Mutating a nanobody against a putative decarboxylase

The target is a putative 4-carboxymuconolactone decarboxylase. The site combines its glutamate-rich N-terminal helix with neighboring loops and helix ends.

Target sequence: MSETTELGLETMDAVYGPGFSATMPKESNPMLQDTIDHLFGEIWSRPGLSIRDRRLLVIGATAALGRADLIEIQVRGALTNGELTPGELREAVLQLHYYVGWGNGTQVNNGVEAAIAAYENETTTTNHEEIDS

Starting nanobody: EVQLVESGGGVVQPGGSLRLSCAASGFPIEKYNLYWYRQAAGIERELIAAIRANGNTKYVDSVKGRFTISRDNSENTMYLQMNSLRAEDTGLYYCARRVIKTKSRRNTPEKIWGQGTLVTVSS

Co-folded model of the target and the binder:
Amino acid sequence: MSETTELGLETMDAVYGPGFSATMPKESNPMLQDTIDHLFGEIWSRPGLSIRDRRLLVIGATAALGRADLIEIQVRGALTNGELTPGELREAVLQLHYYVGWGNGTQVNNGVEAAIAAYENETTTTNHEEIDS
Amino acid sequence: EVQLVESGGGVVQPGGSLRLSCAASGFPIEKYNLYWYRQAAGIERELIAAIRANGNTKYVDSVKGRFTISRDNSENTMYLQMNSLRAEDTGLYYCARRVIKTKSRRNTPEKIWGQGTLVTVSS
Repeated sequence: MSETTELGLETMDAVYGPGFSATMPKESNPMLQDTIDHLFGEIWSRPGLSIRDRRLLVIGATAALGRADLIEIQVRGALTNGELTPGELREAVLQLHYYVGWGNGTQVNNGVEAAIAAYENETTTTNHEEIDS
Repeated sequence: EVQLVESGGGVVQPGGSLRLSCAASGFPIEKYNLYWYRQAAGIERELIAAIRANGNTKYVDSVKGRFTISRDNSENTMYLQMNSLRAEDTGLYYCARRVIKTKSRRNTPEKIWGQGTLVTVSS
């Protein structure tokens, strides 16, 4: 048990939302351990840029790769943490569209809108279940 | 607000047992990693046990096999069962959680502590 590993797990939950590290495999491997200890325990946790600002950099990088799935995860963390509003995230879509092109810009928009929809549904449907036939 | 309140400390003979409680408010304990620390006179607090959100428990060697960390999510309370207590276990016991503010440029984790509960192991 090391303080760096515990900080990495807590930083991961700060980036992605409370309880995220609970979904991780109980058994580790070298890549996963390095992600926890170094990416999150050292890089994400550095002062000088907020986690919010580091998130926007990662959104930009993944937008250039056209990864709507990775954008959705990051946007979900931003919404859960109150870092960015849906309006601010839609401004980010407009900004990135001009830098990553139409194809990748569509993926950014899809990831952002999917995250907003999922977030809004969770806040409005906490006590309701769909009734099937 | 986020608060932690320790209880259950007392005087016990060597070889005895004690169960400490850490009542949490302002957050659901099952979504966070929680820690027990202890502090003997004149030294810094030391991490002795952790329970992670996924249920994994970790211990330092000096308490492994003697102490058991657990939680009751419905009571929002973490526990430390201490068995086979020794004189060197004497000290103040704290539960802790870290808070990371994601909009702050400092990115410095802050620890939220309880007030501590005293455990004295003596004959």

All structures and binding changes here come from computational prediction, not from experiment. Residues are numbered sequentially along each chain, without an antibody scheme.

At the start, the nanobody's Tyr35, Tyr37, Arg52 and Arg98 face the target's Glu3, Glu6 and Glu10, while its long CDR3 loop reaches across to target Ile51 and Glu83. Each round mutates the working design, the best so far, and is compared with it.

Round 1 makes Asn107→Asp + Thr108→Pro in CDR3, and predicted affinity is higher. Asn107 hydrogen-bonds to the backbone of target Trp44, Arg46 and Leu49, whereas Asp107 has no stable contact. Pro108 grazes target Pro47, where threonine had no steady partner. Elsewhere, binder Lys111 gains a salt bridge to target Glu3, and binder Asn33 and Leu47 meet the same helix. A better fit there may outweigh the lost bonds, though neither mutation can be credited alone. Both are kept.

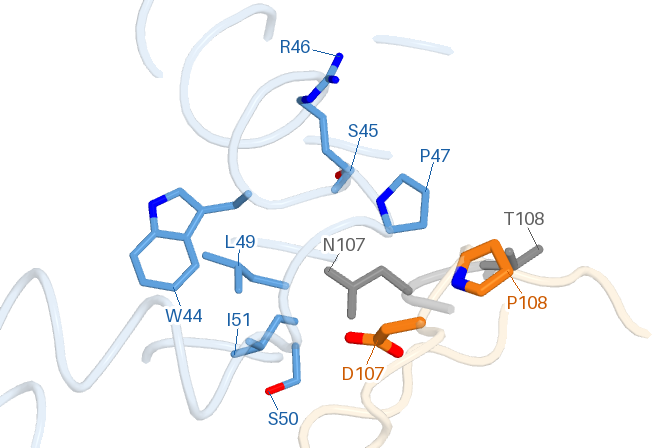
Asn107→Asp + Thr108→Pro near target Trp44, Arg46, Pro47 and Leu49, with old side chains gray, new ones orange and target residues blue. The close-ups each come from a single predicted structure, whose polar contacts are dashed; the text follows the consensus of the predictions, so the two can differ.

Round 2, Arg106→Ile + Pro109→Trp in CDR3, gives weaker predicted binding. Position 106 only brushes target Pro47 either way. Tryptophan extends proline's contact with target Leu7 to Glu10, Thr11 and Ala14, hydrogen-bonding to Thr11, but binder Ile100 loses target Glu10 and binder Arg52 loses target Leu9. The large ring may be crowding its neighbors.

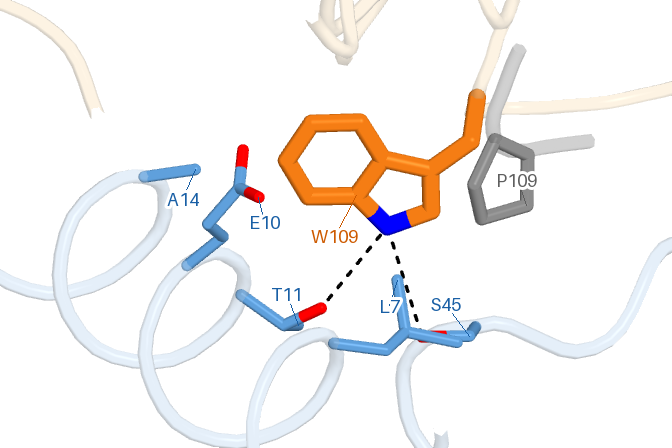
Pro109→Trp beside target Leu7, Glu10, Thr11 and Ala14.

In round 3, Arg106→Val alone lowers predicted affinity. Valine, like arginine, hardly reaches target Pro47, so the contacts do not explain the loss.

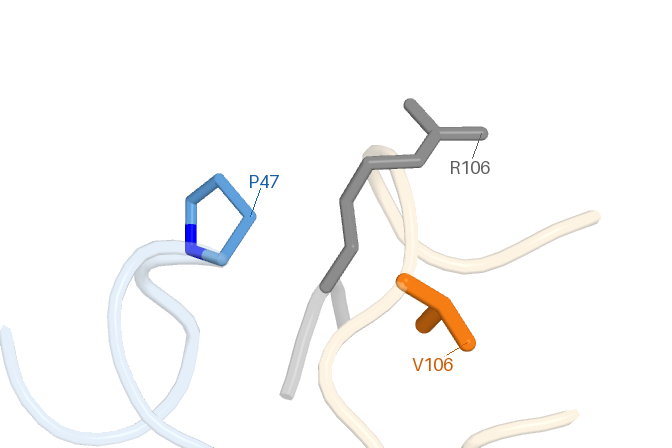
Arg106→Val beside target Pro47.

Round 4 pairs Tyr59→Thr + Ile100→Thr, and predicted binding is far weaker. Tyr59 in CDR2 only skims target Met1, but Ile100 in CDR3 lies against target Glu10, Thr11 and Ala14. The variant cannot be placed reliably, so its contacts are unknown. Losing hydrophobic cover on the helix is a plausible cause, but the two mutations are not separated.

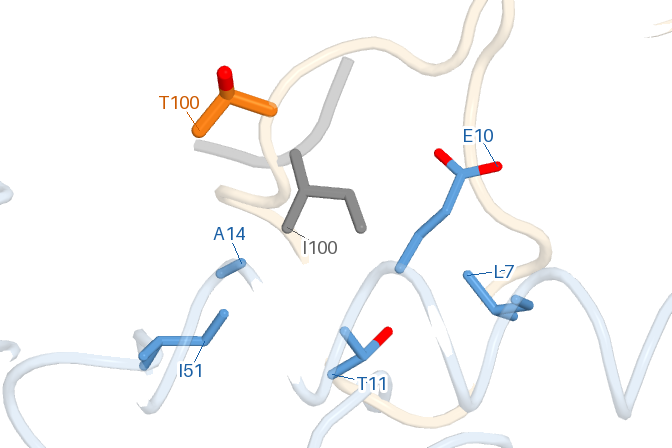
Ile100→Thr, overlaid on the working design's pose, near target Glu10, Thr11 and Ala14.

With Ile100→Phe + Lys103→Ser in round 5, predicted affinity is lower. Phenylalanine touches the same helix residues as isoleucine. Further along CDR3, the short serine gives up lysine's close fit against target Gly82 and Glu83, and binder Asn33 also loses target Glu10. Either mutation could be responsible.

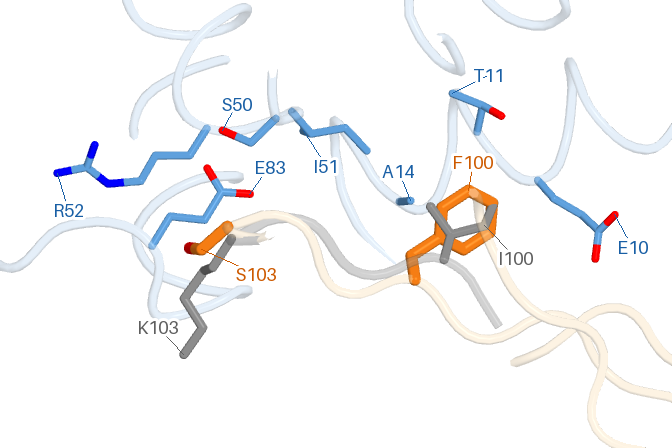
Ile100→Phe + Lys103→Ser with target Glu10, Thr11, Ala14 and Glu83.

Round 6 tries Thr102→Val + Ser104→Asp in CDR3, and predicted binding weakens. Valine keeps the backbone hydrogen bonds to target Ile51 and Arg52, but has no hydroxyl to bond with target Glu83. Position 104 stays at the fringe, by target Ser50. The missing bond may matter, as may extra negative charge near an acidic site.

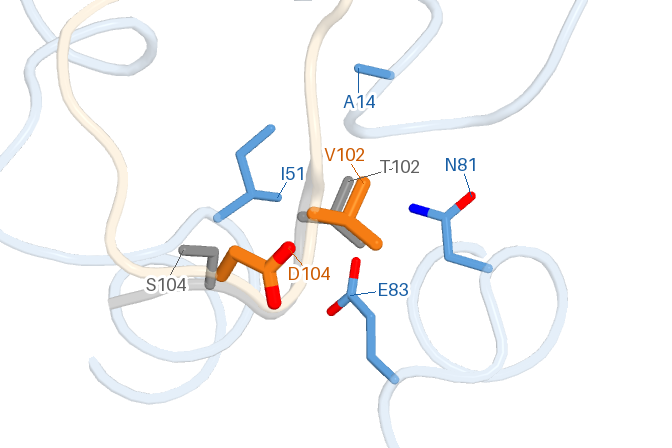
Thr102→Val + Ser104→Asp with target Ile51, Asn81 and Glu83.

Round 7 brings Arg98→His + Ile100→Ser, with much lower predicted affinity. In the working design, these CDR3 residues share the target helix: Arg98 forms salt bridges with Glu3 and Glu10 and leans on Leu7, while Ile100 covers the stretch toward Ala14. The variant has no trustworthy placement, perhaps because both replacements are too short to cover that surface.

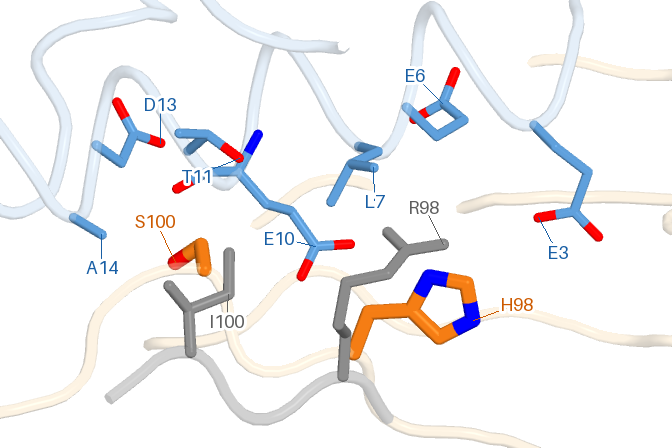
Arg98→His + Ile100→Ser, overlaid on the working design's pose, near target Glu3, Leu7, Glu10 and Ala14.

In round 8, Arg98→Lys makes predicted binding far weaker. Lysine still touches target Glu10, but loses the salt bridges and the Leu7 contact. The binder's framework residues Tyr37 and Leu47 also lose interactions with target Glu3. Positive charge alone appears insufficient here.

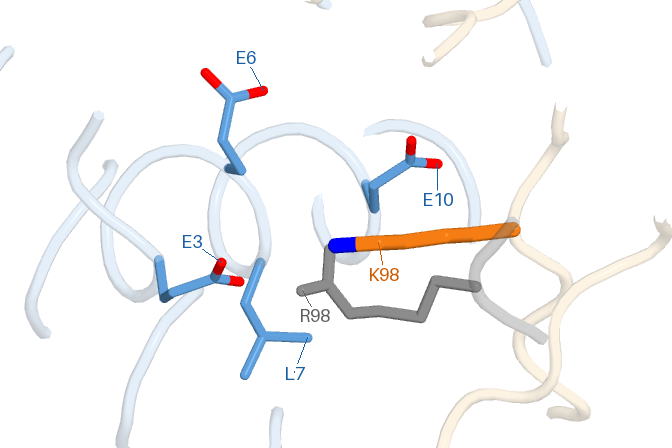
Arg98→Lys with target Glu3, Glu6, Leu7 and Glu10.

Round 9 combines Tyr59→Trp + Ile100→Asn, and predicted affinity falls sharply. No dependable structure emerges to show what replaces Tyr59's faint contact with target Met1 or Ile100's hold on the helix. Threonine, serine and asparagine at 100 have now all accompanied this result, suggesting a need for hydrophobic character, although each came with another mutation.

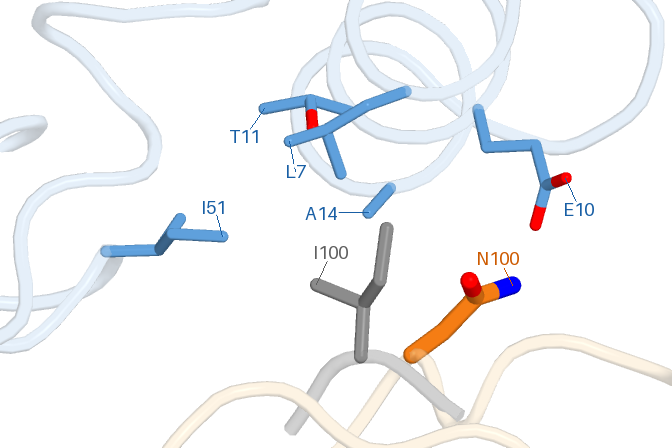
Ile100→Asn, overlaid on the working design's pose, near target Glu10, Thr11 and Ala14.

Round 10 makes Pro109→Asn, and predicted binding is stronger. Both residues rest against target Leu7, so the contacts offer no clear reason. Releasing proline's backbone constraint may let CDR3 settle more comfortably. Asn109 joins the working design.

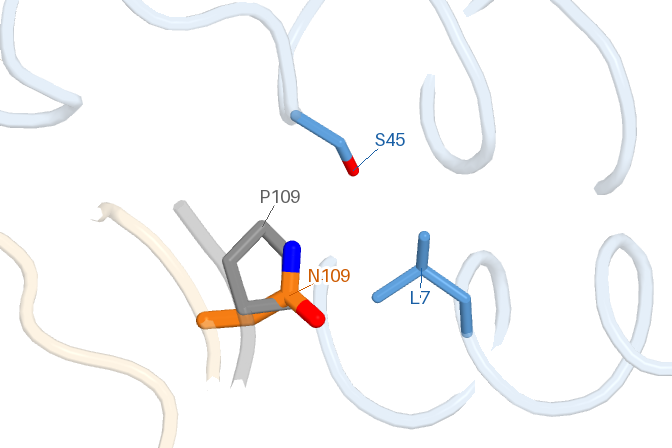
Pro109→Asn with target Leu7 and Ser45.

With Lys111→Tyr in round 11, predicted affinity is much lower. This CDR3 position trades its salt bridge with target Glu3 for a hydrogen bond to the same residue. Since no other contact changes, the charge pairing probably supplies something a neutral hydroxyl cannot.

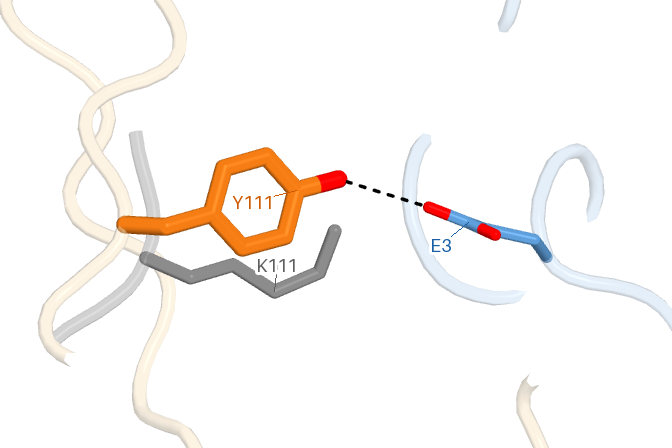
Lys111→Tyr beside target Glu3.

Round 12, Arg98→Tyr, leaves predicted binding about the same. The salt bridges disappear, but the ring retains contact with target Leu7 and Glu10. Binder Asn33 gains a hydrogen bond to target Glu10, and binder Asn109 to the backbone of target Ser45. Bulk against the helix, helped by these bonds, may make up for the lost charge. The working design keeps arginine.

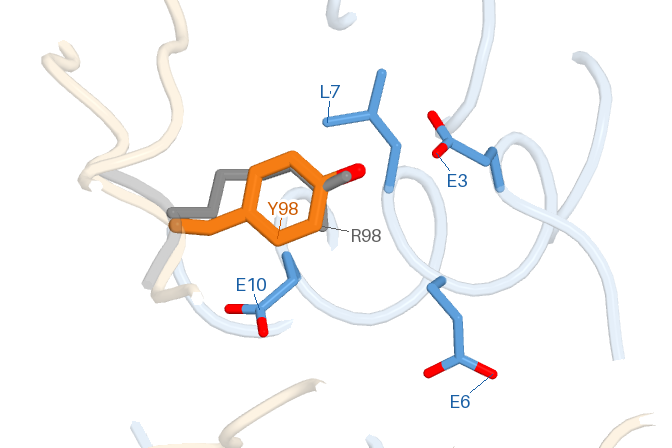
Arg98→Tyr with target Glu3, Glu6, Leu7 and Glu10.

Round 13 tries Arg98→Asn, and predicted affinity is far lower. Asparagine hydrogen-bonds to target Glu10 but retains neither the salt bridges nor the Leu7 contact. The nanobody shifts, bringing CDR1 against target Pro18 and Gly19 while binder Tyr37 and Leu47 leave target Glu3. As with lysine, the missing feature may be a large, flat-ended side chain.

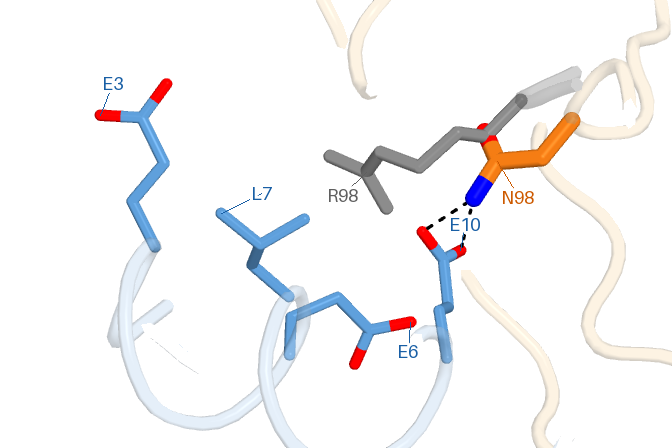
Arg98→Asn with target Glu3, Glu6, Leu7 and Glu10.

In round 14, Arg52→Lys in the binder's CDR2 weakens predicted binding. Lysine preserves the salt bridge to target Glu6 but loses touch with target Leu9. New polar contacts, from binder Lys58 to target Glu6 and binder Arg106 to target Thr11, do not compensate. Arginine's broader tip may fit this spot better.

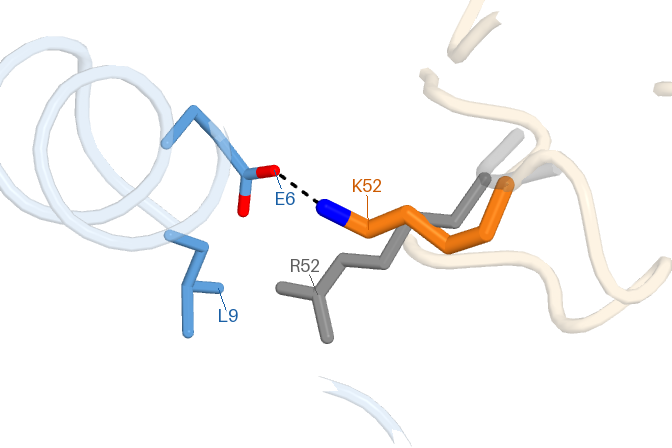
Binder Arg52→Lys with target Glu6 and Leu9.

Round 15 makes Lys101→Asp in CDR3, and predicted affinity is lower. Neither residue holds a lasting contact with the target, and small rearrangements elsewhere give no clear explanation. Reversing a positive charge near an acidic surface may carry a longer-range cost.

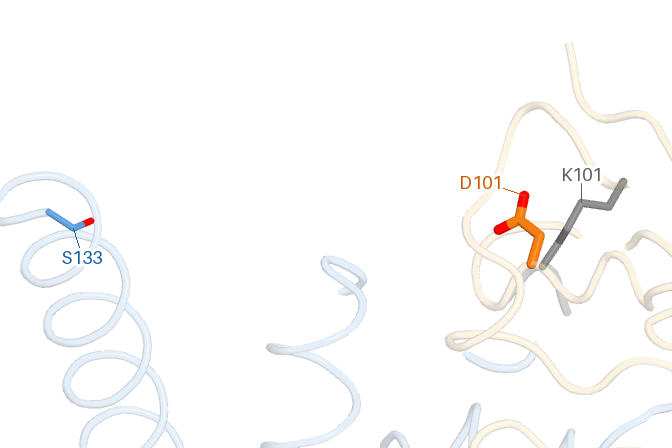
Lys101→Asp with target Ser133.

The best design overall is the one from round 10, carrying Asn107→Asp + Thr108→Pro + Pro109→Asn. Its predicted binding is far stronger than the starting nanobody's, and its interface is modelled with confidence.

Final sequence: EVQLVESGGGVVQPGGSLRLSCAASGFPIEKYNLYWYRQAAGIERELIAAIRANGNTKYVDSVKGRFTISRDNSENTMYLQMNSLRAEDTGLYYCARRVIKTKSRRDPNEKIWGQGTLVTVSS

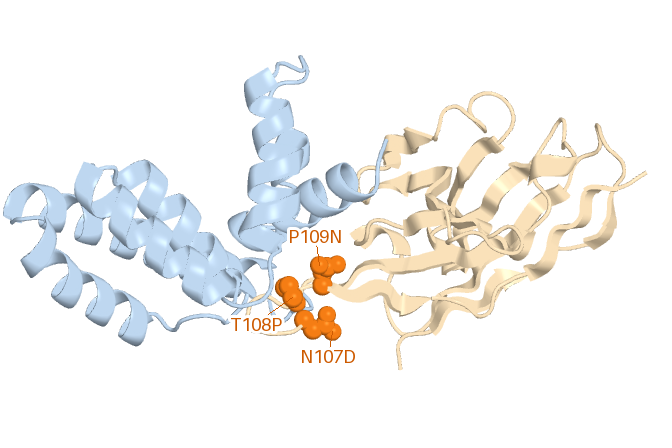
The whole final complex, with the target pale blue, the binder pale orange and side chains that differ from the start as orange spheres.

The predictions favor a binder that matches the target's acidic helix in both charge and shape. That means lysine at 111 for target Glu3, arginine at 52 for target Glu6 and Leu9, and arginine or tyrosine at 98 against target Leu7 and Glu10. Binder Tyr35 and Tyr37 add hydrogen bonds to the helix, though neither is varied. Hydrophobic Ile100 on the helix, with Thr102's hydroxyl and the long Lys103 at target Glu83, also looks worth keeping, on evidence from paired mutations.

The room for predicted improvement lies at binder positions 107 to 109, where Asp, Pro and Asn do best among the combinations tried. The predictions argue against small polar residues at 100, lysine or asparagine at 98, tyrosine at 111, aspartate at 101 and branched hydrophobic residues at 106, and against assuming that lysine can stand in for arginine.